Designing a minibinder for an Aquificaceae YbbR family protein, one variant at a time

The target is a YbbR family protein from Aquificaceae, and the sequence used here may be one domain of it.

Target sequence: MGLRCPRETQKMLKGLLTEDIPLKLIALTVGFSLWFVVNFGTRVPVTVEKPVEILHPQQGFSYHLSVKKVKIKLLLIERLMPEDVVEGVKAYVDVRGLSEGSYTLKVQVETPFKFLAFPESVHPEYVKVKISKAPPEGDR

Starting binder, 75 residues: ESFEELILRIARKVAEELEEEYGIVAEKIELSEDGKFVKLLLRPKDGSGPPEPVYVKDSPDEEEFRRMFEVFLED

Here is the predicted structure of the unmutated complex.
Amino acid sequence: MGLRCPRETQKMLKGLLTEDIPLKLIALTVGFSLWFVVNFGTRVPVTVEKPVEILHPQQGFSYHLSVKKVKIKLLLIERLMPEDVVEGVKAYVDVRGLSEGSYTLKVQVETPFKFLAFPESVHPEYVKVKISKAPPEGDR
Amino acid sequence: ESFEELILRIARKVAEELEEEYGIVAEKIELSEDGKFVKLLLRPKDGSGPPEPVYVKDSPDEEEFRRMFEVFLED
Repeated sequence: MGLRCPRETQKMLKGLLTEDIPLKLIALTVGFSLWFVVNFGTRVPVTVEKPVEILHPQQGFSYHLSVKKVKIKLLLIERLMPEDVVEGVKAYVDVRGLSEGSYTLKVQVETPFKFLAFPESVHPEYVKVKISKAPPEGDR
Repeated sequence: ESFEELILRIARKVAEELEEEYGIVAEKIELSEDGKFVKLLLRPKDGSGPPEPVYVKDSPDEEEFRRMFEVFLED
């Protein structure tokens, strides 16, 4: 125990610091990789049926959709609460600025958070919208 | 080749391809005034009804245009 550490003590201390660091790094890397795969490595397809909403309808026009509901295939991270994410998913068609006639419009899907719920596909992808002058109010 | 000419070429091609399959004729194919739709004046090949104007979103993708056009042809 002089001013300098004995060779055995210094050798042991170096071995503890240098030899243990690679092993601990390997263990952390393995542990993080396993944690990552368990938490984020699994995505499951979920199909939900949503009504098609009409976005930006103009007054004085009646809009008739060829289909009332569409099926949306979502890729969810398995750990999500599907009820909350699915409830936030919307399907719509934008009719802004369209006059009378029959149109083919693409169904657009909005999700609350694309990282958590990715819309893979929608069926039908396109819908027919018939735009007519609205009849007098007094029916449905 | 302009975008308009490309779109009209695709529309003509698709209309010809689907005429035999669905029994319709596109009498007139033109872009809408705003350029966002292709207006097609479709009538039954057998003459059972008058021509009906339909609007299909302009798309440079032939397969996308074909799918949209087929929406009008399916009941």

The structures are computed models, and the effect of each mutation is inferred from how a structure prediction model judges the interface; nothing here was measured.

Q: The starting design is the first reference. Position 72 lies on the binder's second helix. What happens with F72L, which trades a large aromatic ring for a smaller, branched aliphatic side chain?

A: F72L is predicted to strengthen binding, and it becomes the new reference. The starting design has no reliably predicted placement on the target, so there are no old contacts to compare. In the variant, Leu72 sits against the target's Ser102, Tyr103, Thr104 and Lys128, and its backbone hydrogen-bonds to Lys128. A plausible reading is that the smaller nonpolar side chain fits this spot better than the bulky ring.

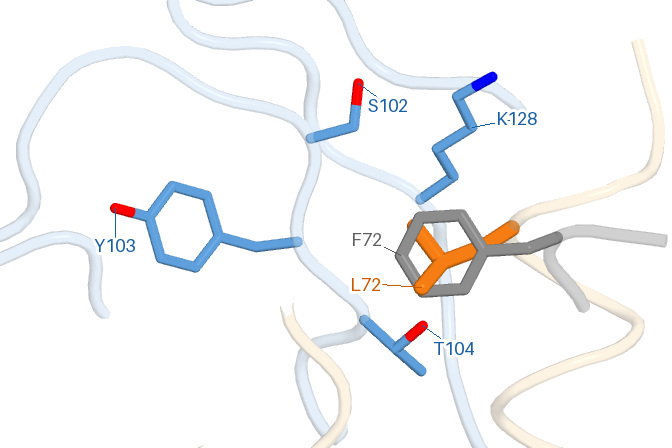
Close-up of F72L, with the old side chain in gray, the new one in orange and the target's Ser102, Tyr103, Thr104 and Lys128 in blue. These views use one predicted model apiece and draw its polar contacts as dashes; a bond that most other predictions lack is treated as absent in the text.

Q: Phe3 is on the binder's first helix. Does F3Y, which keeps the ring and adds a hydroxyl, change anything?

A: Predicted affinity stays about where it was, and the reference is kept. Neither Phe3 nor Tyr3 makes a lasting contact with the target, so a small change in polarity here probably has little to act on.

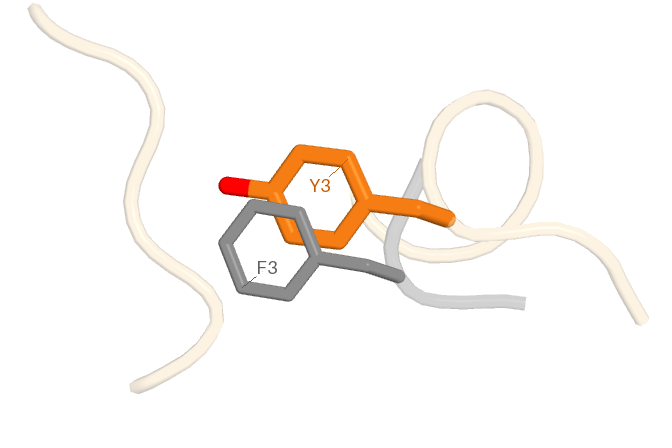
Close-up of F3Y, where no target residue is close enough to be drawn.

Q: What if three positions change together, as F37Y + Y55A + M68F? Position 37 is in a loop, 55 on the third strand and 68 on the second helix.

A: Predicted affinity falls sharply, and the reference stays. In the reference, Phe37 rests on the target's Leu98, Tyr103 and Leu105. Tyr55 lies against Gly101 and Tyr103, while its backbone pairs by hydrogen bonds with the backbone of Ser102 and Thr104. Met68 touches Thr104 and Tyr126 and makes a backbone hydrogen bond to Thr104. The variant has no trustworthy predicted placement, so none of these contacts can be counted on. With three mutations made at once, this result can't say which one does the harm.

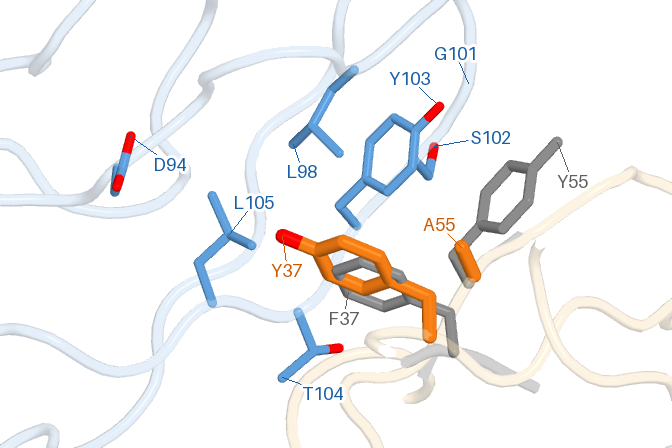
Close-up of Y55A and F37Y, with the target's Asp94, Leu98, Gly101, Ser102, Tyr103, Thr104 and Leu105.

Q: Val71 is next to Leu72 on the second helix. Does V71I, one carbon larger and just as nonpolar, help?

A: There is no real change in predicted affinity, so Val71 remains in the reference. Val71 lies against the target's Tyr126, Val127 and Lys128, whereas Ile71 keeps only the contact with Tyr126. The shorter contact list might suggest a loss, but the prediction doesn't show one.

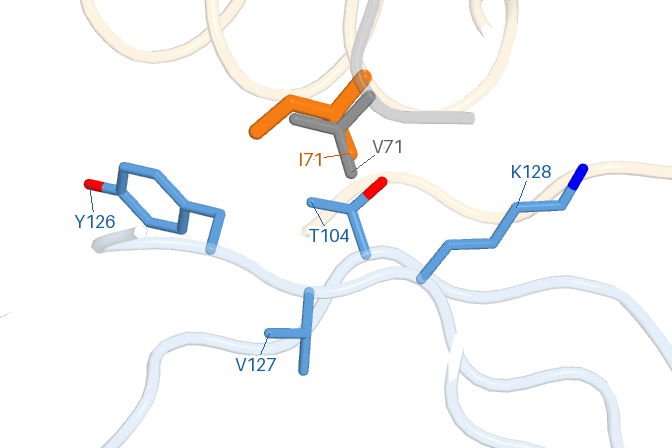
Close-up of V71I, with the target's Thr104, Tyr126, Val127 and Lys128.

Q: Leu6 is another first-helix residue. What does L6M do, swapping one nonpolar side chain for another?

A: The variant is predicted to bind about as well as the reference, which is retained. Position 6 has no lasting contact with the target before or after the mutation, so the similar result is unsurprising.

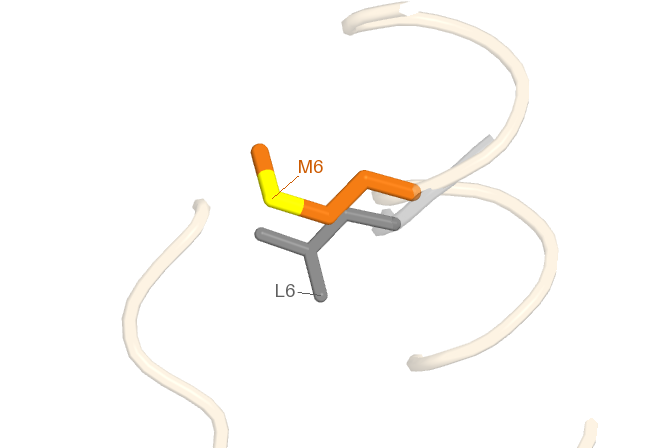
Close-up of L6M, where no target residue is close enough to be drawn.

Q: Glu64 is on the second helix. How does the design respond to E64H, which replaces an acidic side chain with an imidazole ring?

A: E64H is predicted to weaken binding, and the reference holds. Glu64 hydrogen-bonds to the target's Tyr126 and also lies against it. The histidine variant has no dependable predicted placement. One possible reason is that histidine, with its different shape and charge, does not replace the glutamate's interaction with Tyr126.

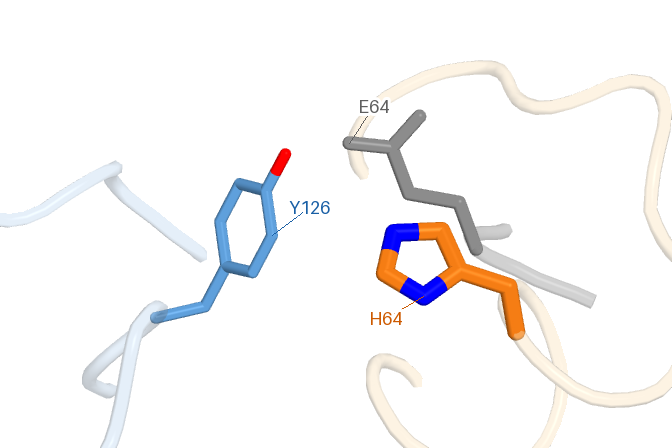
Close-up of E64H, with the target's Tyr126.

Q: Three second-helix mutations come next: E64M + R67S + L72F. How does the combination fare?

A: Predicted affinity drops by a wide margin, and the reference is unchanged. Before the change, Glu64 bonds to and touches the target's Tyr126, Arg67 only grazes Glu125, and Leu72 covers Ser102, Tyr103, Thr104 and Lys128. None of this survives in a confident model. L72F reverses the mutation that gave the first gain, which makes it a reasonable suspect, but the three effects can't be separated here.

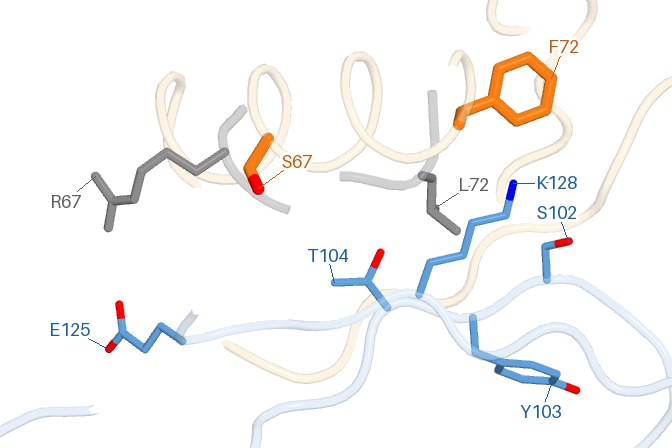
Close-up of L72F and R67S, with the variant laid onto the earlier design's pose and the target's Ser102, Tyr103, Thr104, Glu125 and Lys128 shown.

Q: Pro53 sits on the third strand, two residues before Tyr55. What does P53L do?

A: P53L is predicted to weaken binding, so Pro53 stays in the reference. The proline makes only marginal contact with the target's Gly101 and Ser102, and the leucine variant has no confidently predicted placement. Such slight contacts don't explain the loss.

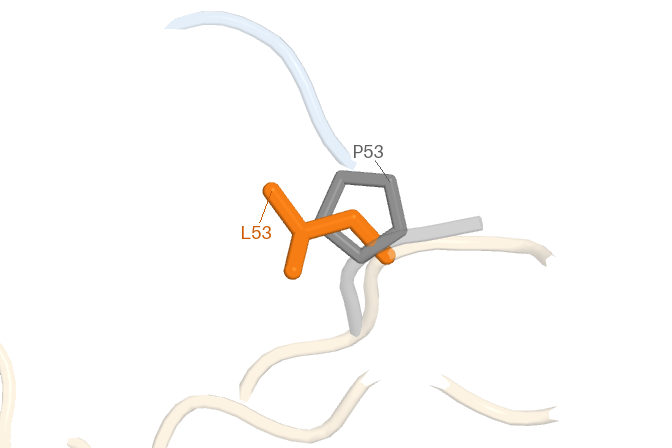
Close-up of P53L, where no target residue is close enough to be drawn.

Q: M68F appeared earlier as part of a triple variant. What does it do alone, putting an aromatic ring in place of a flexible methionine?

A: Predicted affinity rises, and M68F is carried forward as part of the new reference. Phe68 keeps Met68's contacts: it touches the target's Thr104 and Tyr126, and its backbone still hydrogen-bonds to Thr104. Glu64, however, loses its hydrogen bond and its contact with Tyr126. The gain may come from the ring offering a broader nonpolar surface to Tyr126. It also means M68F alone doesn't account for the triple variant's failure.

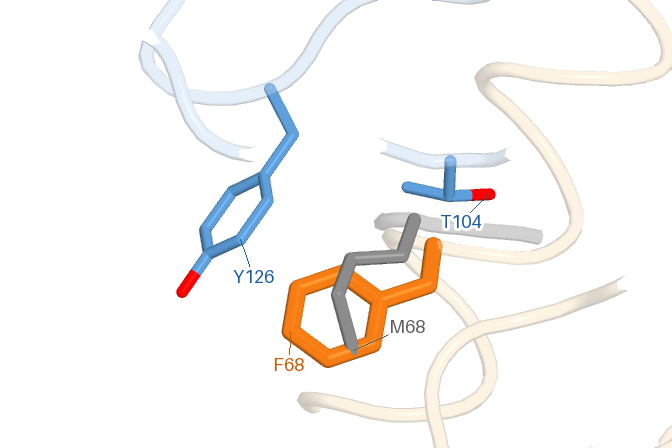
Close-up of M68F, with the target's Thr104 and Tyr126.

Q: What happens to the loop residue Phe37 in F37Q, where a polar amide replaces the aromatic ring?

A: F37Q is predicted to weaken binding severely, and the reference is kept. Phe37 nestles among the target's Leu98, Tyr103 and Leu105, and the variant loses any reliable placement. These are largely nonpolar neighbors, so a polar glutamine is probably a poor substitute for the ring.

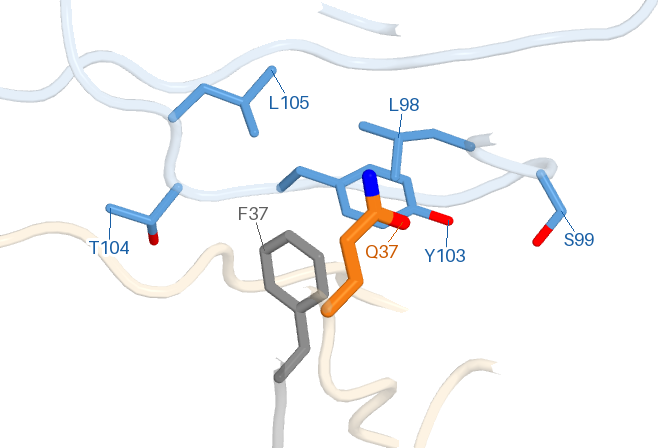
Close-up of F37Q, with the variant laid onto the earlier design's pose and the target's Leu98, Ser99, Tyr103, Thr104 and Leu105 shown.

Q: Could L72E, which places a negative charge near the target's positively charged Lys128, be useful?

A: No; predicted affinity falls steeply, and Leu72 remains. In the reference this leucine covers Ser102, Tyr103 and Thr104 as well as Lys128, with a backbone hydrogen bond to Lys128. The variant has no confident placement. The likely lesson is that a possible charge attraction doesn't make up for losing a nonpolar side chain at this spot.

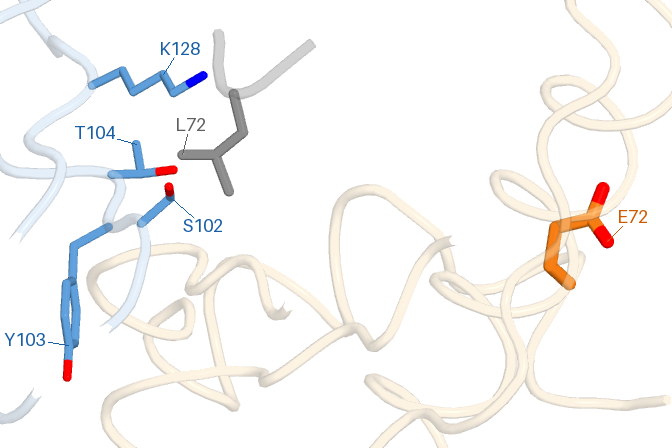
Close-up of L72E, with the variant laid onto the earlier design's pose and the target's Ser102, Tyr103, Thr104 and Lys128 shown.

Q: Now take E16K + D58P + L72F, which touches the first helix, a loop and the second helix. Where does that lead?

A: To a large predicted loss, leaving the reference as it was. Glu16 and Asp58 make no lasting contact with the target, while Leu72 has the broad contact already described. That again points toward L72F, though the combination doesn't prove it.

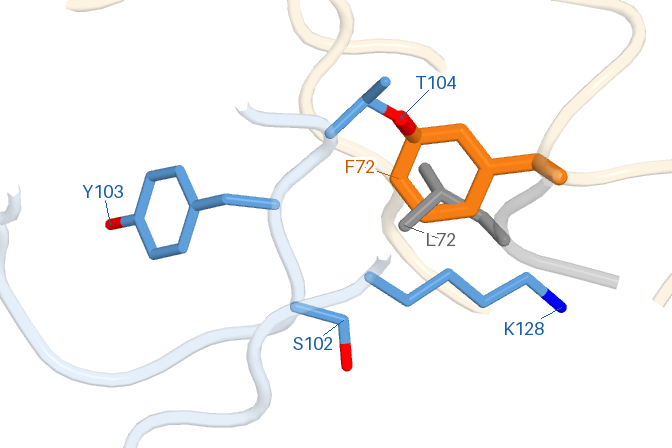
Close-up of L72F, with the target's Ser102, Tyr103, Thr104 and Lys128.

Q: Y55A was also part of the earlier triple variant. What does it do by itself, cutting the tyrosine back to a methyl group?

A: On its own, Y55A is predicted to weaken binding greatly, and the reference stands. Tyr55 lies against the target's Gly101 and Tyr103, with backbone pairing to Ser102 and Thr104. Alanine is too small to supply the ring's contact surface, which probably matters here. This mutation alone could have been enough to sink the triple variant, although F37Y remains untested by itself.

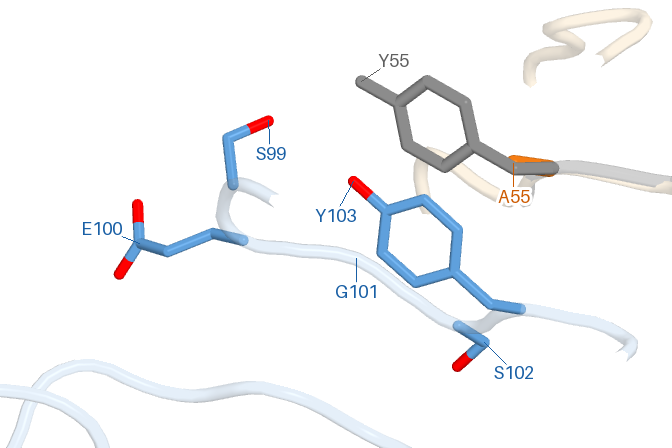
Close-up of Y55A, with the variant laid onto the earlier design's pose and the target's Ser99, Glu100, Gly101, Ser102 and Tyr103 shown.

Q: V71I made no difference when residue 68 was methionine. Does it behave differently now that Phe68 is in place?

A: This time it is predicted to strengthen binding, and Ile71 enters the new reference. Val71 touches the target's Thr104, Tyr126, Val127 and Lys128; Ile71 keeps all but Thr104. The contact list doesn't explain the gain, since it gets shorter. The result does suggest that the value of the larger side chain depends on its surroundings, perhaps including Phe68.

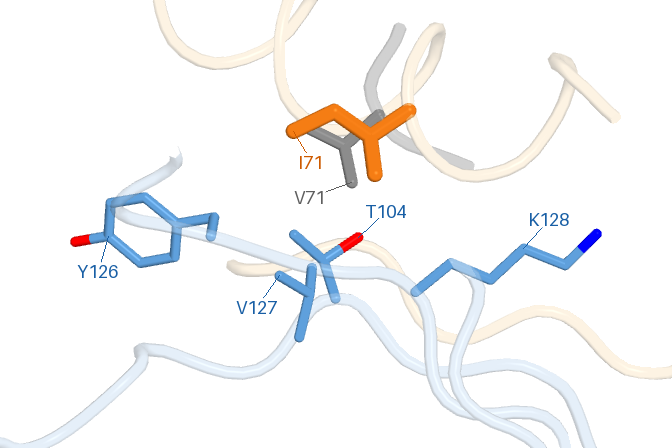
Close-up of V71I, with the target's Thr104, Tyr126, Val127 and Lys128.

Q: What about Y55D, which puts a small, charged side chain at the strand position?

A: Predicted affinity collapses, and Tyr55 is retained. The tyrosine rests on the target's Tyr103 and its backbone pairs with Ser102 and Thr104, but the aspartate variant has no reliable placement. Like alanine, aspartate lacks the aromatic ring, which is the simplest explanation that covers both results.

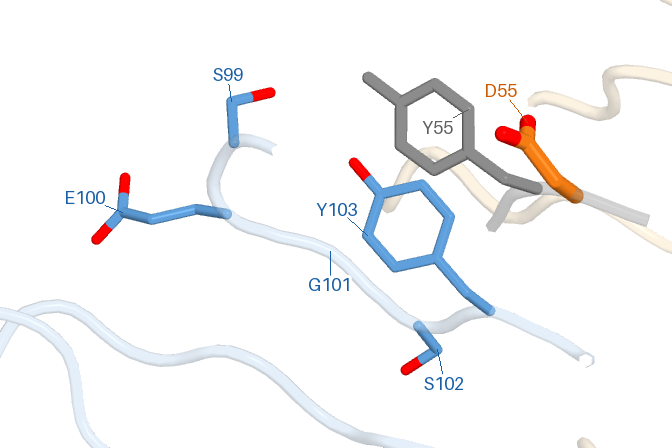
Close-up of Y55D, with the target's Ser99, Glu100, Gly101, Ser102 and Tyr103.

Q: How does K57P + D58P + F69L do, with two neighboring loop residues becoming prolines and a second-helix phenylalanine becoming leucine?

A: The combination is predicted to strengthen binding and becomes the reference. Lys57 touches the target's Tyr126, while Pro57 touches Thr104 instead. Positions 58 and 69 have no lasting target contact before or after. The contacts don't show where the gain comes from, and the three mutations share the credit.

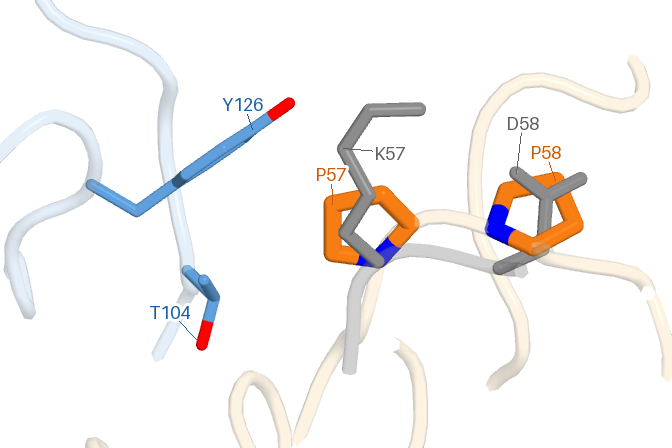
Close-up of K57P and D58P, with the target's Thr104 and Tyr126.

Q: With Ile71 in the reference, does I71L, the same size but branched differently, do any better?

A: Predicted affinity is essentially level, so Ile71 stays. Both side chains touch the target's Tyr126, Val127 and Lys128. Their equal size and similar nonpolar character fit the matching result.

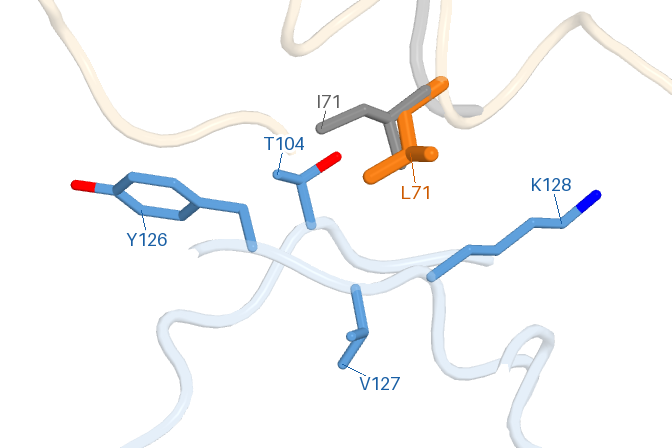
Close-up of I71L, with the target's Thr104, Tyr126, Val127 and Lys128.

Q: Arg67 is on the second helix. What does R67T do, removing a long, positively charged side chain?

A: The variant is predicted to perform about the same, and Arg67 is kept. Neither residue has a lasting contact with the target in these models, so the charge seems to matter little here.

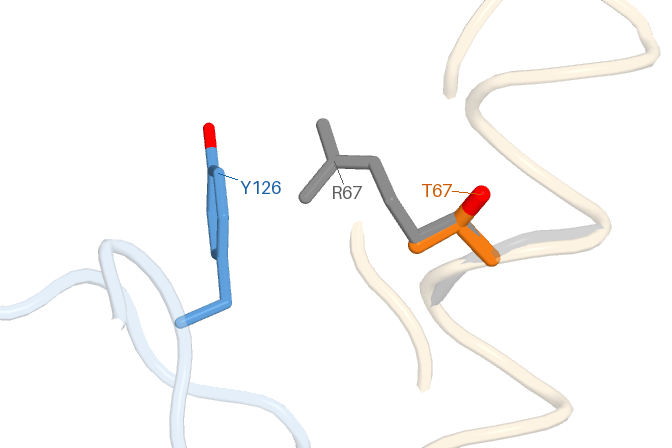
Close-up of R67T, with the target's Tyr126.

The best design overall is therefore the one carrying F72L + M68F + V71I + K57P + D58P + F69L. It is predicted to bind far better than the starting design, with a confidently modelled interface.

Final binder: ESFEELILRIARKVAEELEEEYGIVAEKIELSEDGKFVKLLLRPKDGSGPPEPVYVPPSPDEEEFRRFLEILLED

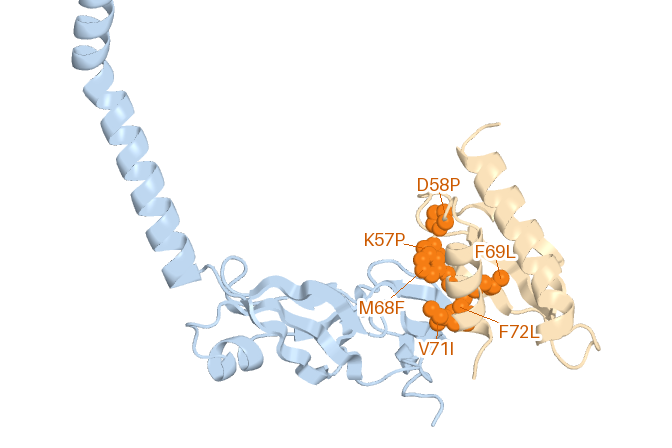
The whole final complex, with the target in pale blue, the binder in pale orange and the side chains that differ from the start as orange spheres.

What does this target want from a binder? The predictions favor nonpolar and aromatic side chains against the target's strand residues 101 to 105 and 126 to 128. On the binder, Tyr55 should keep its ring against the target's Tyr103, while its strand backbone pairs with Ser102 and Thr104; alanine and aspartate both fail there. Phe37 should stay aromatic and nonpolar beside Leu98, Tyr103 and Leu105. Glutamine does badly, and tyrosine was tried only within a losing combination.

On the second helix, position 72 favors leucine: glutamate is strongly disfavored, and phenylalanine is the weaker choice in the starting design. Phenylalanine suits position 68, against Thr104 and Tyr126. Position 71 accepts valine, isoleucine or leucine, with isoleucine ahead of valine once Phe68 is present. Proline is favored over leucine at position 53, for reasons the contacts leave open. The prolines at 57 and 58 and the leucine at 69 are supported only as a group. Glu64 is less clear: histidine hurts there, yet the design improves with Phe68 even as Glu64 loses its contact with Tyr126.

The main things to avoid are polar or charged replacements at 37, 55 and 72, and shrinking Tyr55. The single changes tried at positions 3, 6 and 67, away from steady contact, make little predicted difference.